# Designing a minibinder against ribosomal protein bL9

The target is bL9, a protein of the large ribosomal subunit, from Candidatus Uhrbacteria; the sequence may cover just one domain. Its site combines helical residues, including tyrosine, phenylalanine and leucine, with neighbouring loops.

Target sequence: MKVILLRDVKGQGKEGEVIEVSEGYARNFLFPQNVAVQATETVLRERKEREVIAERRDKKALDAAAKLSAALDGFEVEIPQKVNEQGGLYGSVQAQVIADALKKQKFAVTSDMVSMREPIKEAGDYSVTINLPHGFEALVTIHIVSKGKAEKV

Starting binder, a 73-residue helical minibinder: GREEAKRAALYYFEEFAFYHRLYKAGIIDEEQYFNLMMDLFEAYDKDLEGFSKKENAEIMRLFQKMAKEFKAQ

Predicted starting complex, target first:
């Protein structure tokens, strides 16, 4: 009888492997413990179809991450902020503010992807790393600029 | 006969229960446990070839009943 292992069985096979076993072993030991299922033609076909779909999704995700990395790398964005006379911000610029600014430019960036040691507290130019899936990265230049109004009015 | 079928079912169940207890006590590891069970049920399947279809059904029913009750403990 052919069975598909649902987990590793040391000395007999790995998770997802199709192995040949006796009917008694499968029915009385493997199936009751959910260690394996019977490898019918339908089950084998469905498993192969899921593997193909998963591979296509993985390739598509990798390609998307690579394209996003290439489009983001060297990208420059201005973030207007209220500043005092010395260029200090009233509030700090955190990862979410940067992510939101990049989303407005149609980049699929979340705050989790923005690598910051600490919030930005002054106007100026900053180089920020965007961490993307599949080990891709991009360097984005953030221009924190004045909204055109001095703090002391 | 029915008595022979019952003796066969009991024989294989006692070996099954023994290996399970050795595993739970940590005397054998999971690899040894799975290999012993694989060999046990290969012998079980071979012995069933020596019985009628009706006797085979009785052996399988008795074994599964005893194994289910044993694991419920």
């Amino acid at each position: 009888m052919k069975v598909i292992l649902l987990r590793d069985v040391k000395g007999q096979g790995k998770e997802g492997e199709v192995i040949e076993v006796s009917e008694g072993y499968a029915r009385n030991f493997l199936f009751p413990q959910n260690v394996a299922v019977q490898a019918t033609e339908t089950v084998l076909r469905e498993r192969k179809e899921r593997e193909v779909i998963a591979e296509r999704r993985d390739k598509k995700a990798l390609d998307a991450a690579a394209k996003l990395s290439a489009a983001l790398d060297g990208f420059e964005v201005e973030i207007p902020q209220k500043v005092n006379e010395q260029g200090g911000l009233y509030g700090s610029v955190q990862a979410q503010v940067i992510a939101d600014a990049l989303k407005k430019q149609k980049f699929a960036v979340t705050s989790d992807m923005v690598s910051m040691r600490e919030p930005i507290k002054e106007a100026g130019d900053y180089s920020v790393t965007i961490n993307l899936p599949h080990g891709f990265e991009a360097l984005v230049t953030i221009h924190i600029v004045s909204k055109g109004k001095a703090e002391k009015v | 006969g029915r008595e022979e079928a019952k003796r066969a079912a009991l024989y294989y169940f006692e070996e099954f229960a023994f290996y399970h207890r050795l595993y739970k006590a940590g005397i054998i590891d999971e690899e040894q446990y799975f290999n012993l069970m694989m060999d046990l049920f290969e012998a079980y399947d071979k012995d069933l070839e020596g019985f009628s279809k009706k006797e085979n059904a009785e052996i399988m029913r008795l074994f599964q009943k005893m194994a289910k009750e044993f694991k419920a403990q």

All structures and outcomes here come from computation, not from an assay. Each round mutates the best design so far and is compared with it.

## The edges of the interface

Problem: What is the expected affinity change for D45E, in binder helix 2?

Solution: A large predicted decrease. D45 hydrogen-bonds to target S22 and the backbone of E23 and G24, while the variant cannot be placed reliably. Glutamate keeps the charge, so its extra length probably spoils the fit.

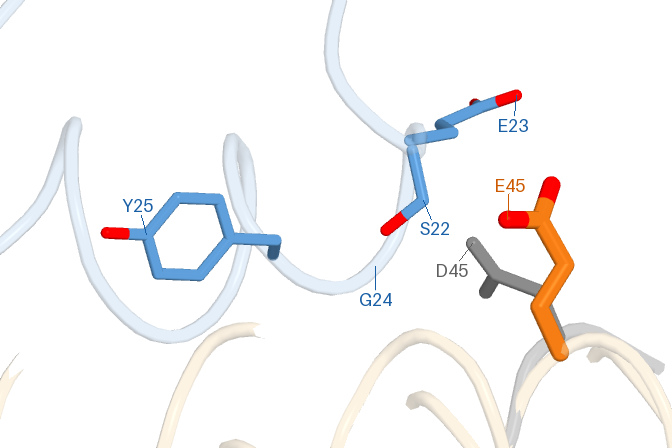
D45E beside target S22 to Y25, with the old side chain gray, the new one orange and target residues blue. Throughout, dashed lines are the polar contacts of just the one model drawn; the text follows the consensus of the predictions, so the two can differ.

Problem: Is K71L, in helix 3, likely to strengthen binding?

Solution: No, it is predicted to be neutral and is not kept. Lysine only grazes target Q33 and leucine makes no lasting contact, so little seems at stake.

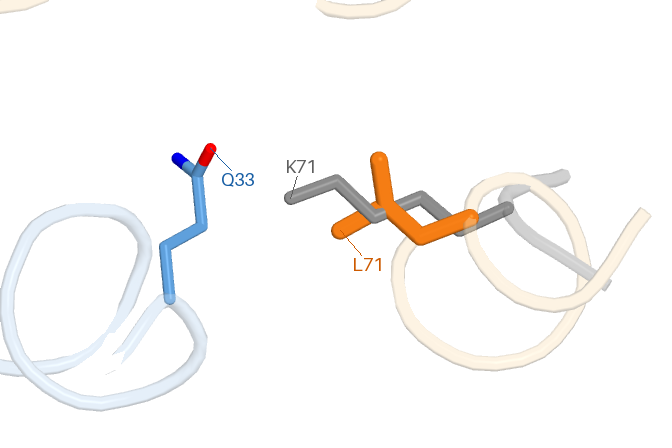
K71L near target Q33.

Problem: What would you expect E31M, in helix 2, to do to binding?

Solution: Weaken it, the prediction says. Methionine rests against target K10 as glutamate does, and binder F34 and M38 gain contacts with target Q12. Losing a negative charge beside the lysine may outweigh those gains.

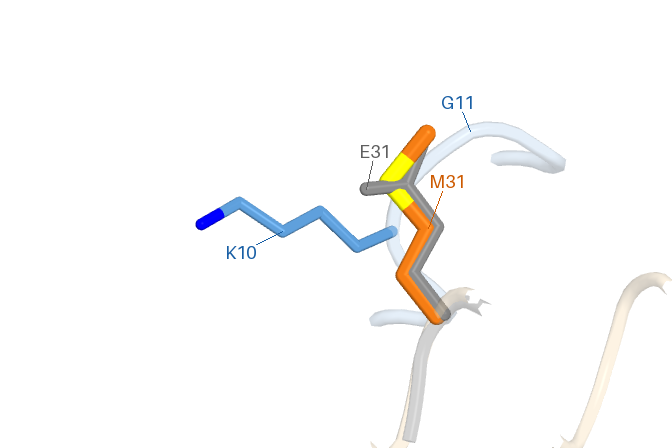
E31M beside target K10 and G11.

## Along helix 2

Problem: Assess whether the E31R and F34G variant is likely to gain or lose affinity.

Solution: It is predicted to lose heavily, with no dependable binding position. Glycine removes the ring that sits against target V9, F29, L30 and V35, and arginine brings positive charge toward target K10. Either could be responsible.

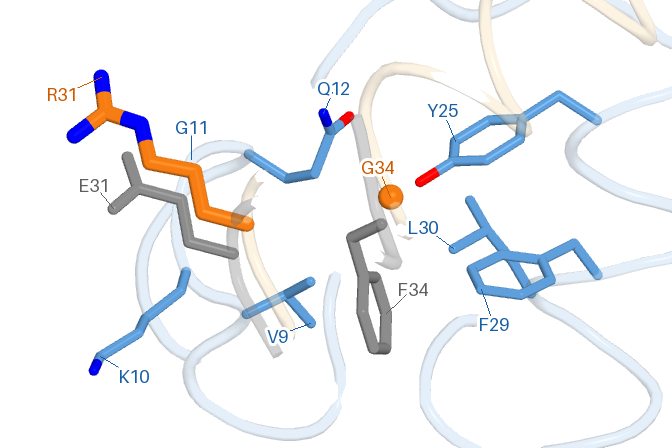
E31R and F34G with target V9 to Q12, Y25, F29 and L30.

Problem: What affinity change is expected from M38L with F41Y?

Solution: A large computed decrease, leaving the complex uncertain. M38 lies against target Y25, and F41 against G24, Y25, N28 and F29. A branched leucine or an added hydroxyl may crowd this surface, but their effects are not separated.

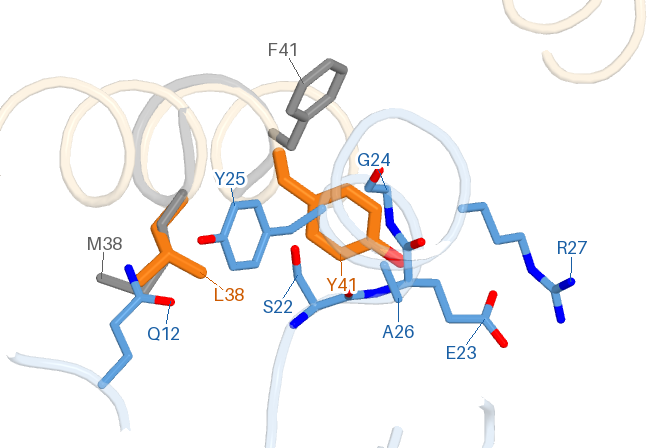
M38L and F41Y laid onto the earlier design's pose, with target Q12 and S22 to R27.

Problem: Are M37A and D45S together likely to strengthen binding?

Solution: No, they are predicted to weaken it greatly, and no convincing pose emerges. Alanine probably cannot match M37's reach to target Y25 and F29, while serine lacks the carboxylate that bonds to target S22 to G24.

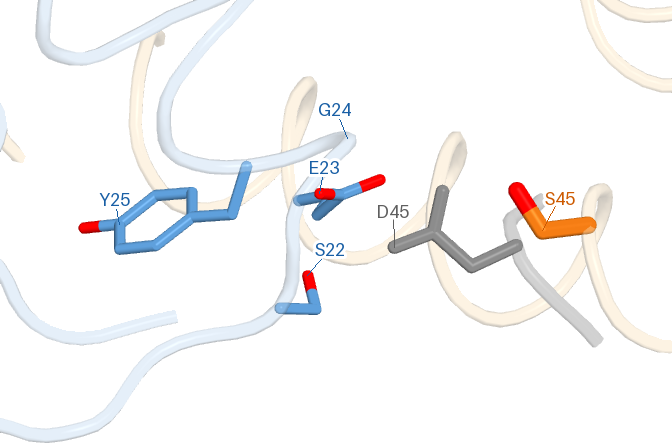
D45S laid onto the earlier design's pose, beside target S22 to Y25.

Problem: What would F16D, in helix 1, and F34L do to binding?

Solution: Weaken it sharply in the model, which cannot settle on a complex. Leucine may underfill F34's hydrophobic patch. F16 only brushes target N28 and F29, but a charge there could also disturb the binder's fold.

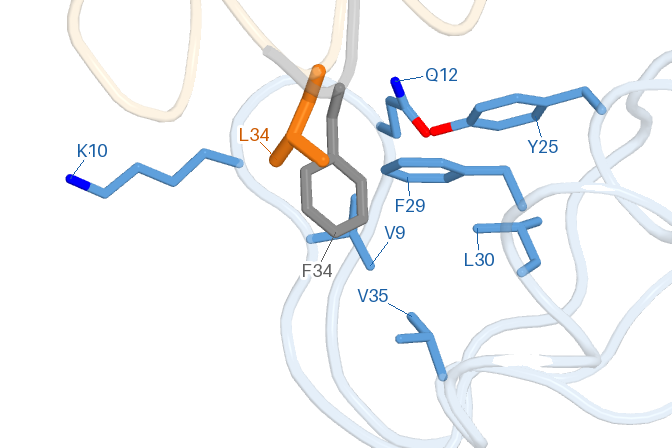
F34L with target V9, K10, Q12, Y25, F29, L30 and V35.

Problem: Does F34V with K71E stand to gain or lose affinity?

Solution: A large loss is predicted, with no trustworthy pose. Valine is smaller than phenylalanine and less suited to a helix. Since position 71 tolerates leucine and scarcely meets the target, F34V is the likelier cause, though it is not isolated.

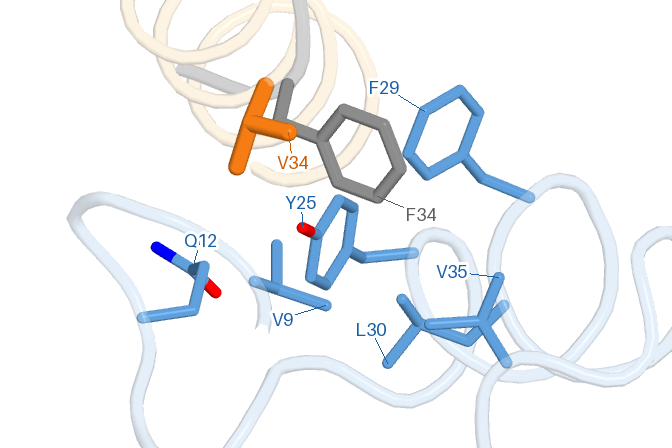
F34V with target V9, Q12, Y25, F29, L30 and V35.

Problem: What is the expected affinity change for E31S?

Solution: A predicted decrease. Serine still touches target K10, and binder M38 gains contact with target Q12. As with methionine, touching the lysine seems a poor substitute for offering it an opposite charge.

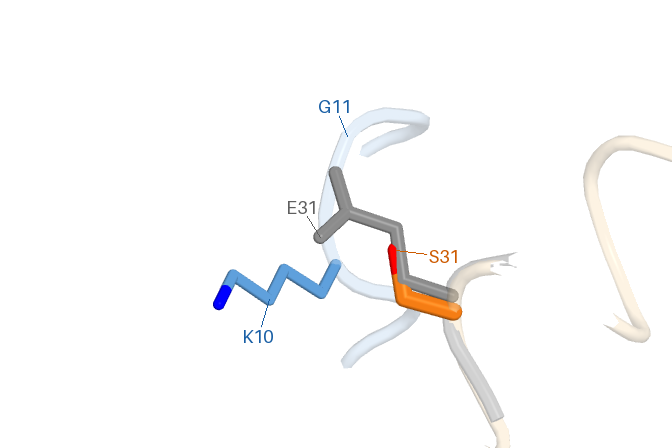
E31S beside target K10 and G11.

## The contact face and its surroundings

Problem: Is E15I, in helix 1, likely to strengthen binding?

Solution: Yes, by prediction, and it is carried forward. Neither side chain holds a contact with the target, so contacts do not explain the gain. Isoleucine might improve packing within the binder.

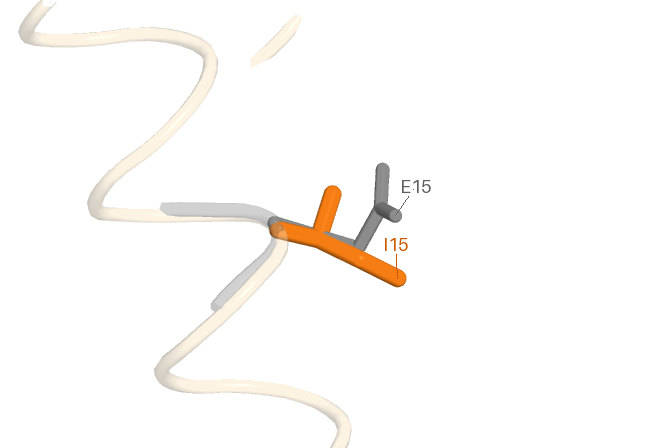
E15I, with no target residue close enough to draw.

Problem: What would you expect from E31D with Y44Q, both in helix 2?

Solution: Much weaker predicted binding. Aspartate forms a salt bridge with target K10, and glutamine skims target N28 as tyrosine does, but binder M37 loses target Y25. The shorter acid or the missing ring may shift the helix.

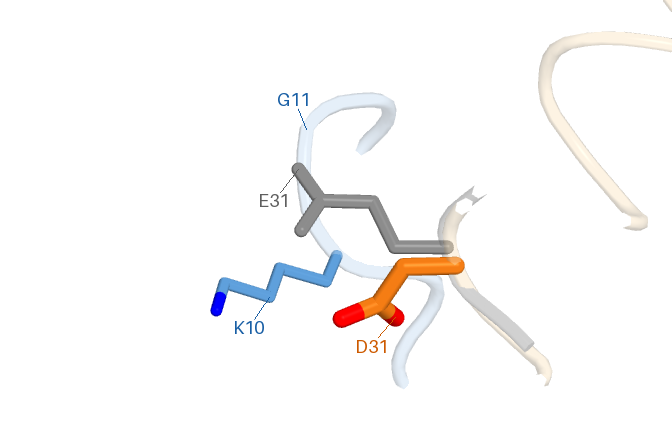
E31D beside target K10 and G11.

Problem: Assess whether Y33I, in helix 2, gains or loses affinity.

Solution: It loses a great deal in the prediction. Isoleucine still meets target F29, but binder F41 no longer does. The flat tyrosine ring may help arrange the aromatic cluster around F29 in a way a branched side chain cannot.

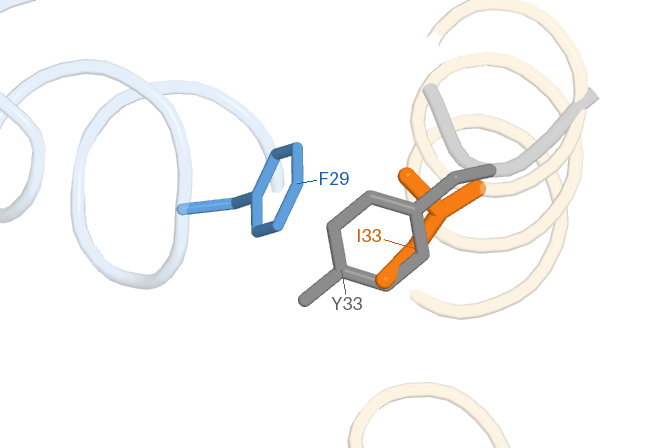
Y33I against target F29.

Problem: What affinity change is expected from E14L, in helix 1, with M38K?

Solution: A predicted increase, and both mutations join E15I. Position 14 has no stable target contact before or after. Lysine lies against target Y25 as methionine does, plausibly using its long hydrocarbon stem. Neither mutation can be credited alone.

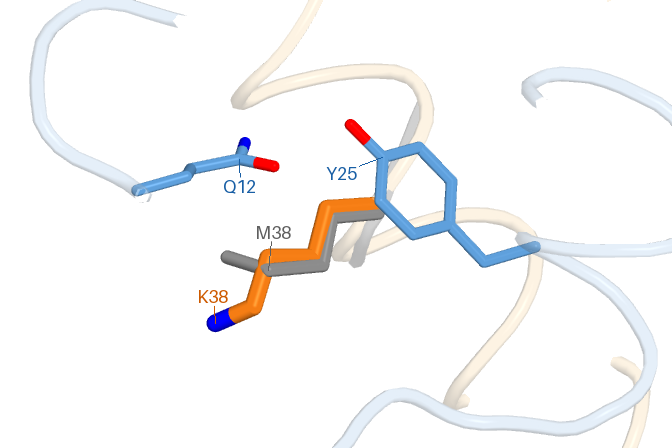
M38K beside target Q12 and Y25.

Problem: Are D47V, in helix 2, and F63L, in helix 3, likely to strengthen binding?

Solution: No, the model has them weakening it greatly. Leucine gives up F63's contact with target N28, and binder M37 loses target Y25. The ring may brace the interface, although D47V, which makes no sustained target contact, could harm the fold.

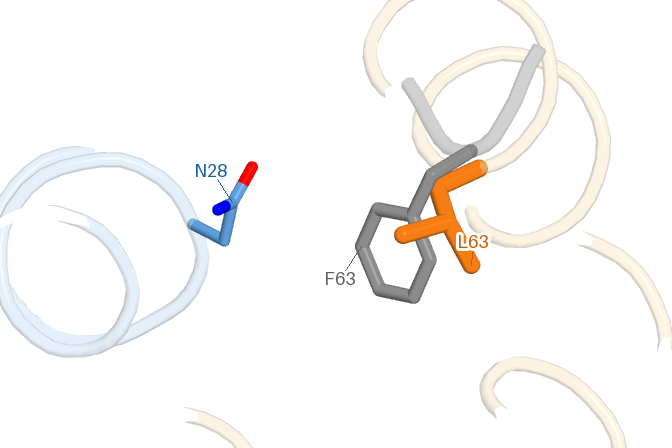
F63L near target N28.

Problem: What would M60E, in helix 3, do to binding?

Solution: Probably nothing, by prediction, and it is not kept. Neither residue engages the target steadily. Binder M37 again loses target Y25, suggesting that this loss alone does not explain the earlier declines.

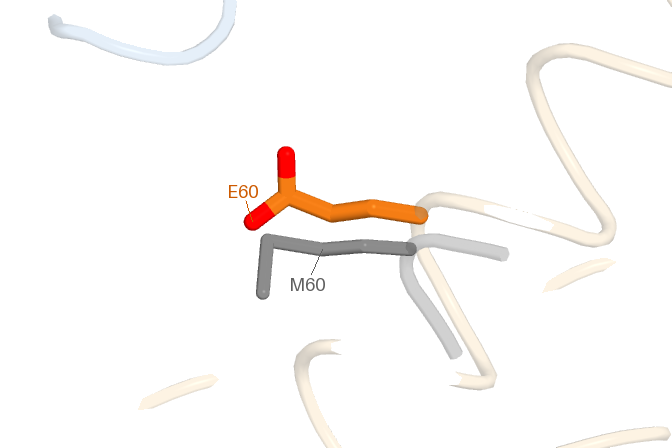
M60E, with no target residue close enough to draw.

## Helix 2 and the flanking helices

Problem: Is E31D with D45S likely to gain or lose affinity?

Solution: A large loss is predicted. Serine merely skims target S22 to G24, without D45's hydrogen bonds, and binder F41 loses target F29. D31's salt bridge to target K10 and new contacts from binder F34 and K38 to target Q12 do not compensate. The missing hydrogen bonds are a plausible cause, though E31D may contribute.

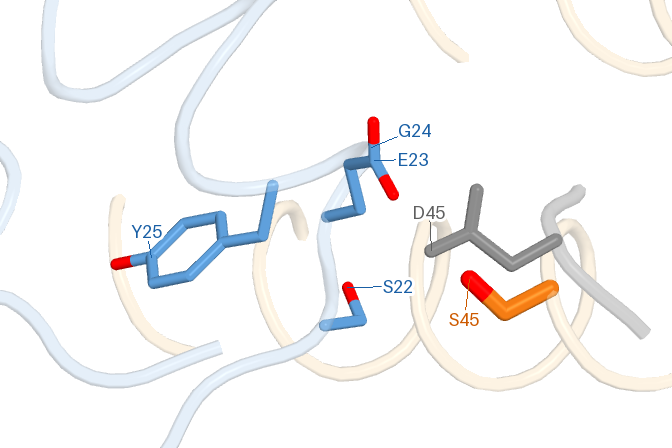
D45S beside target S22 to Y25.

Problem: What is the expected affinity change for F34E?

Solution: A large predicted decrease, with no reliable placement. F34 nestles among target V9, F29, L30 and V35, and its backbone hydrogen-bonds to target Y25. This lone mutation suggests that the greasy patch suits a large ring far better than a charge.

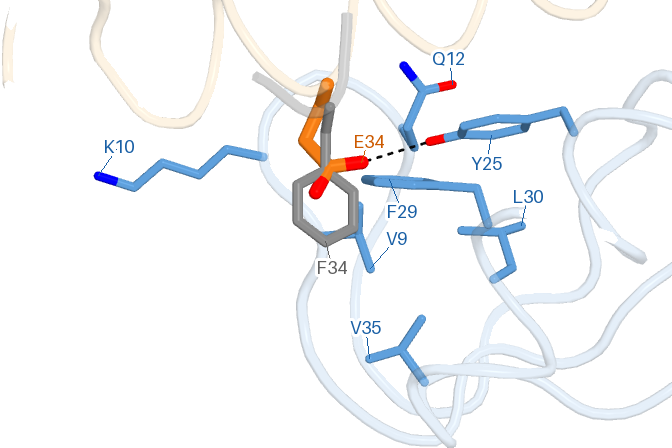
F34E with target V9, K10, Q12, Y25, F29, L30 and V35.

Problem: Is F16Y with E69A, in helices 1 and 3, likely to strengthen binding?

Solution: No, the pair is modelled as neutral and is not kept. Either ring lightly touches target N28 and F29, and position 69 stays out of regular contact. There appears to be room for the hydroxyl.

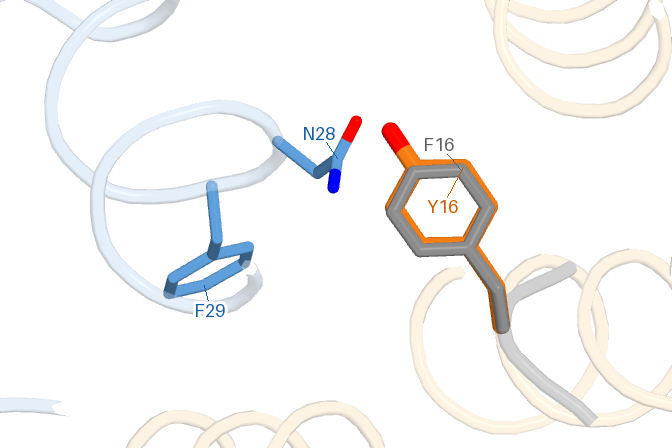
F16Y near target N28 and F29.

Problem: What would you expect A5V, in helix 1, to do to binding?

Solution: Little or nothing is predicted, so alanine stays. Neither side chain maintains a target contact. A hydrogen bond appears between binder Q64 and target N28, without evident benefit.

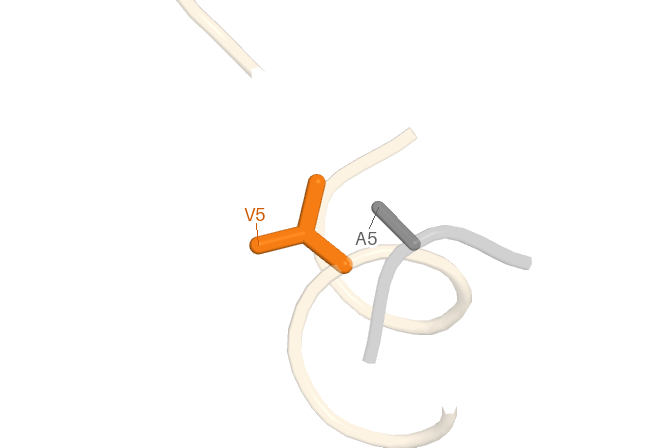
A5V, with no target residue close enough to draw.

## The whole interface

The best design overall carries E14L, E15I and M38K. It is predicted to bind far better than the start, with a confidently modelled interface.

Final binder: GREEAKRAALYYFLIFAFYHRLYKAGIIDEEQYFNLMKDLFEAYDKDLEGFSKKENAEIMRLFQKMAKEFKAQ

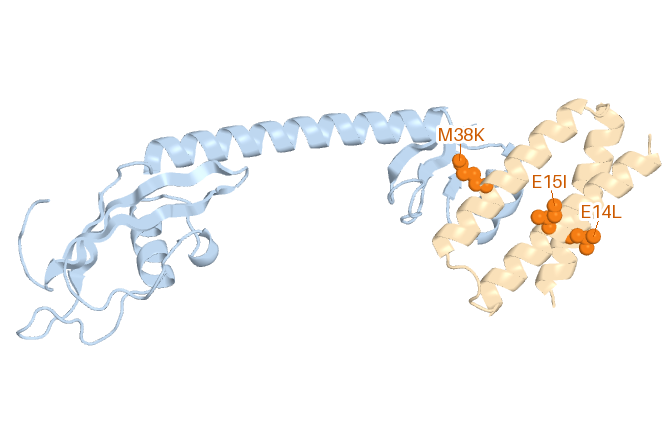
The final complex, with the target pale blue, the binder pale orange and the side chains that differ from the start as orange spheres.

The predictions favor a binder whose helix 2 covers target Y25, F29 and their neighbours with large side chains: phenylalanine at 34 and tyrosine at 33. Binder M37, F41 and F63 also line this surface and look worth keeping, though they are changed only in pairs. Position 38 accommodates a long methionine or lysine against target Y25.

At the polar edges, the predictions favor aspartate at 45 for target S22 to G24, and glutamate at 31 beside target K10. In the final model, binder E30 also forms a salt bridge with target R7, and binder N35 hydrogen-bonds to target Q12, though neither position is tested. Away from the target, they favor isoleucine at 15 and, alongside K38, leucine at 14.

They argue against shrinking or charging F34, swapping Y33 for a branched residue, lengthening D45 or neutralizing E31, and against assuming that an added contact makes a better design.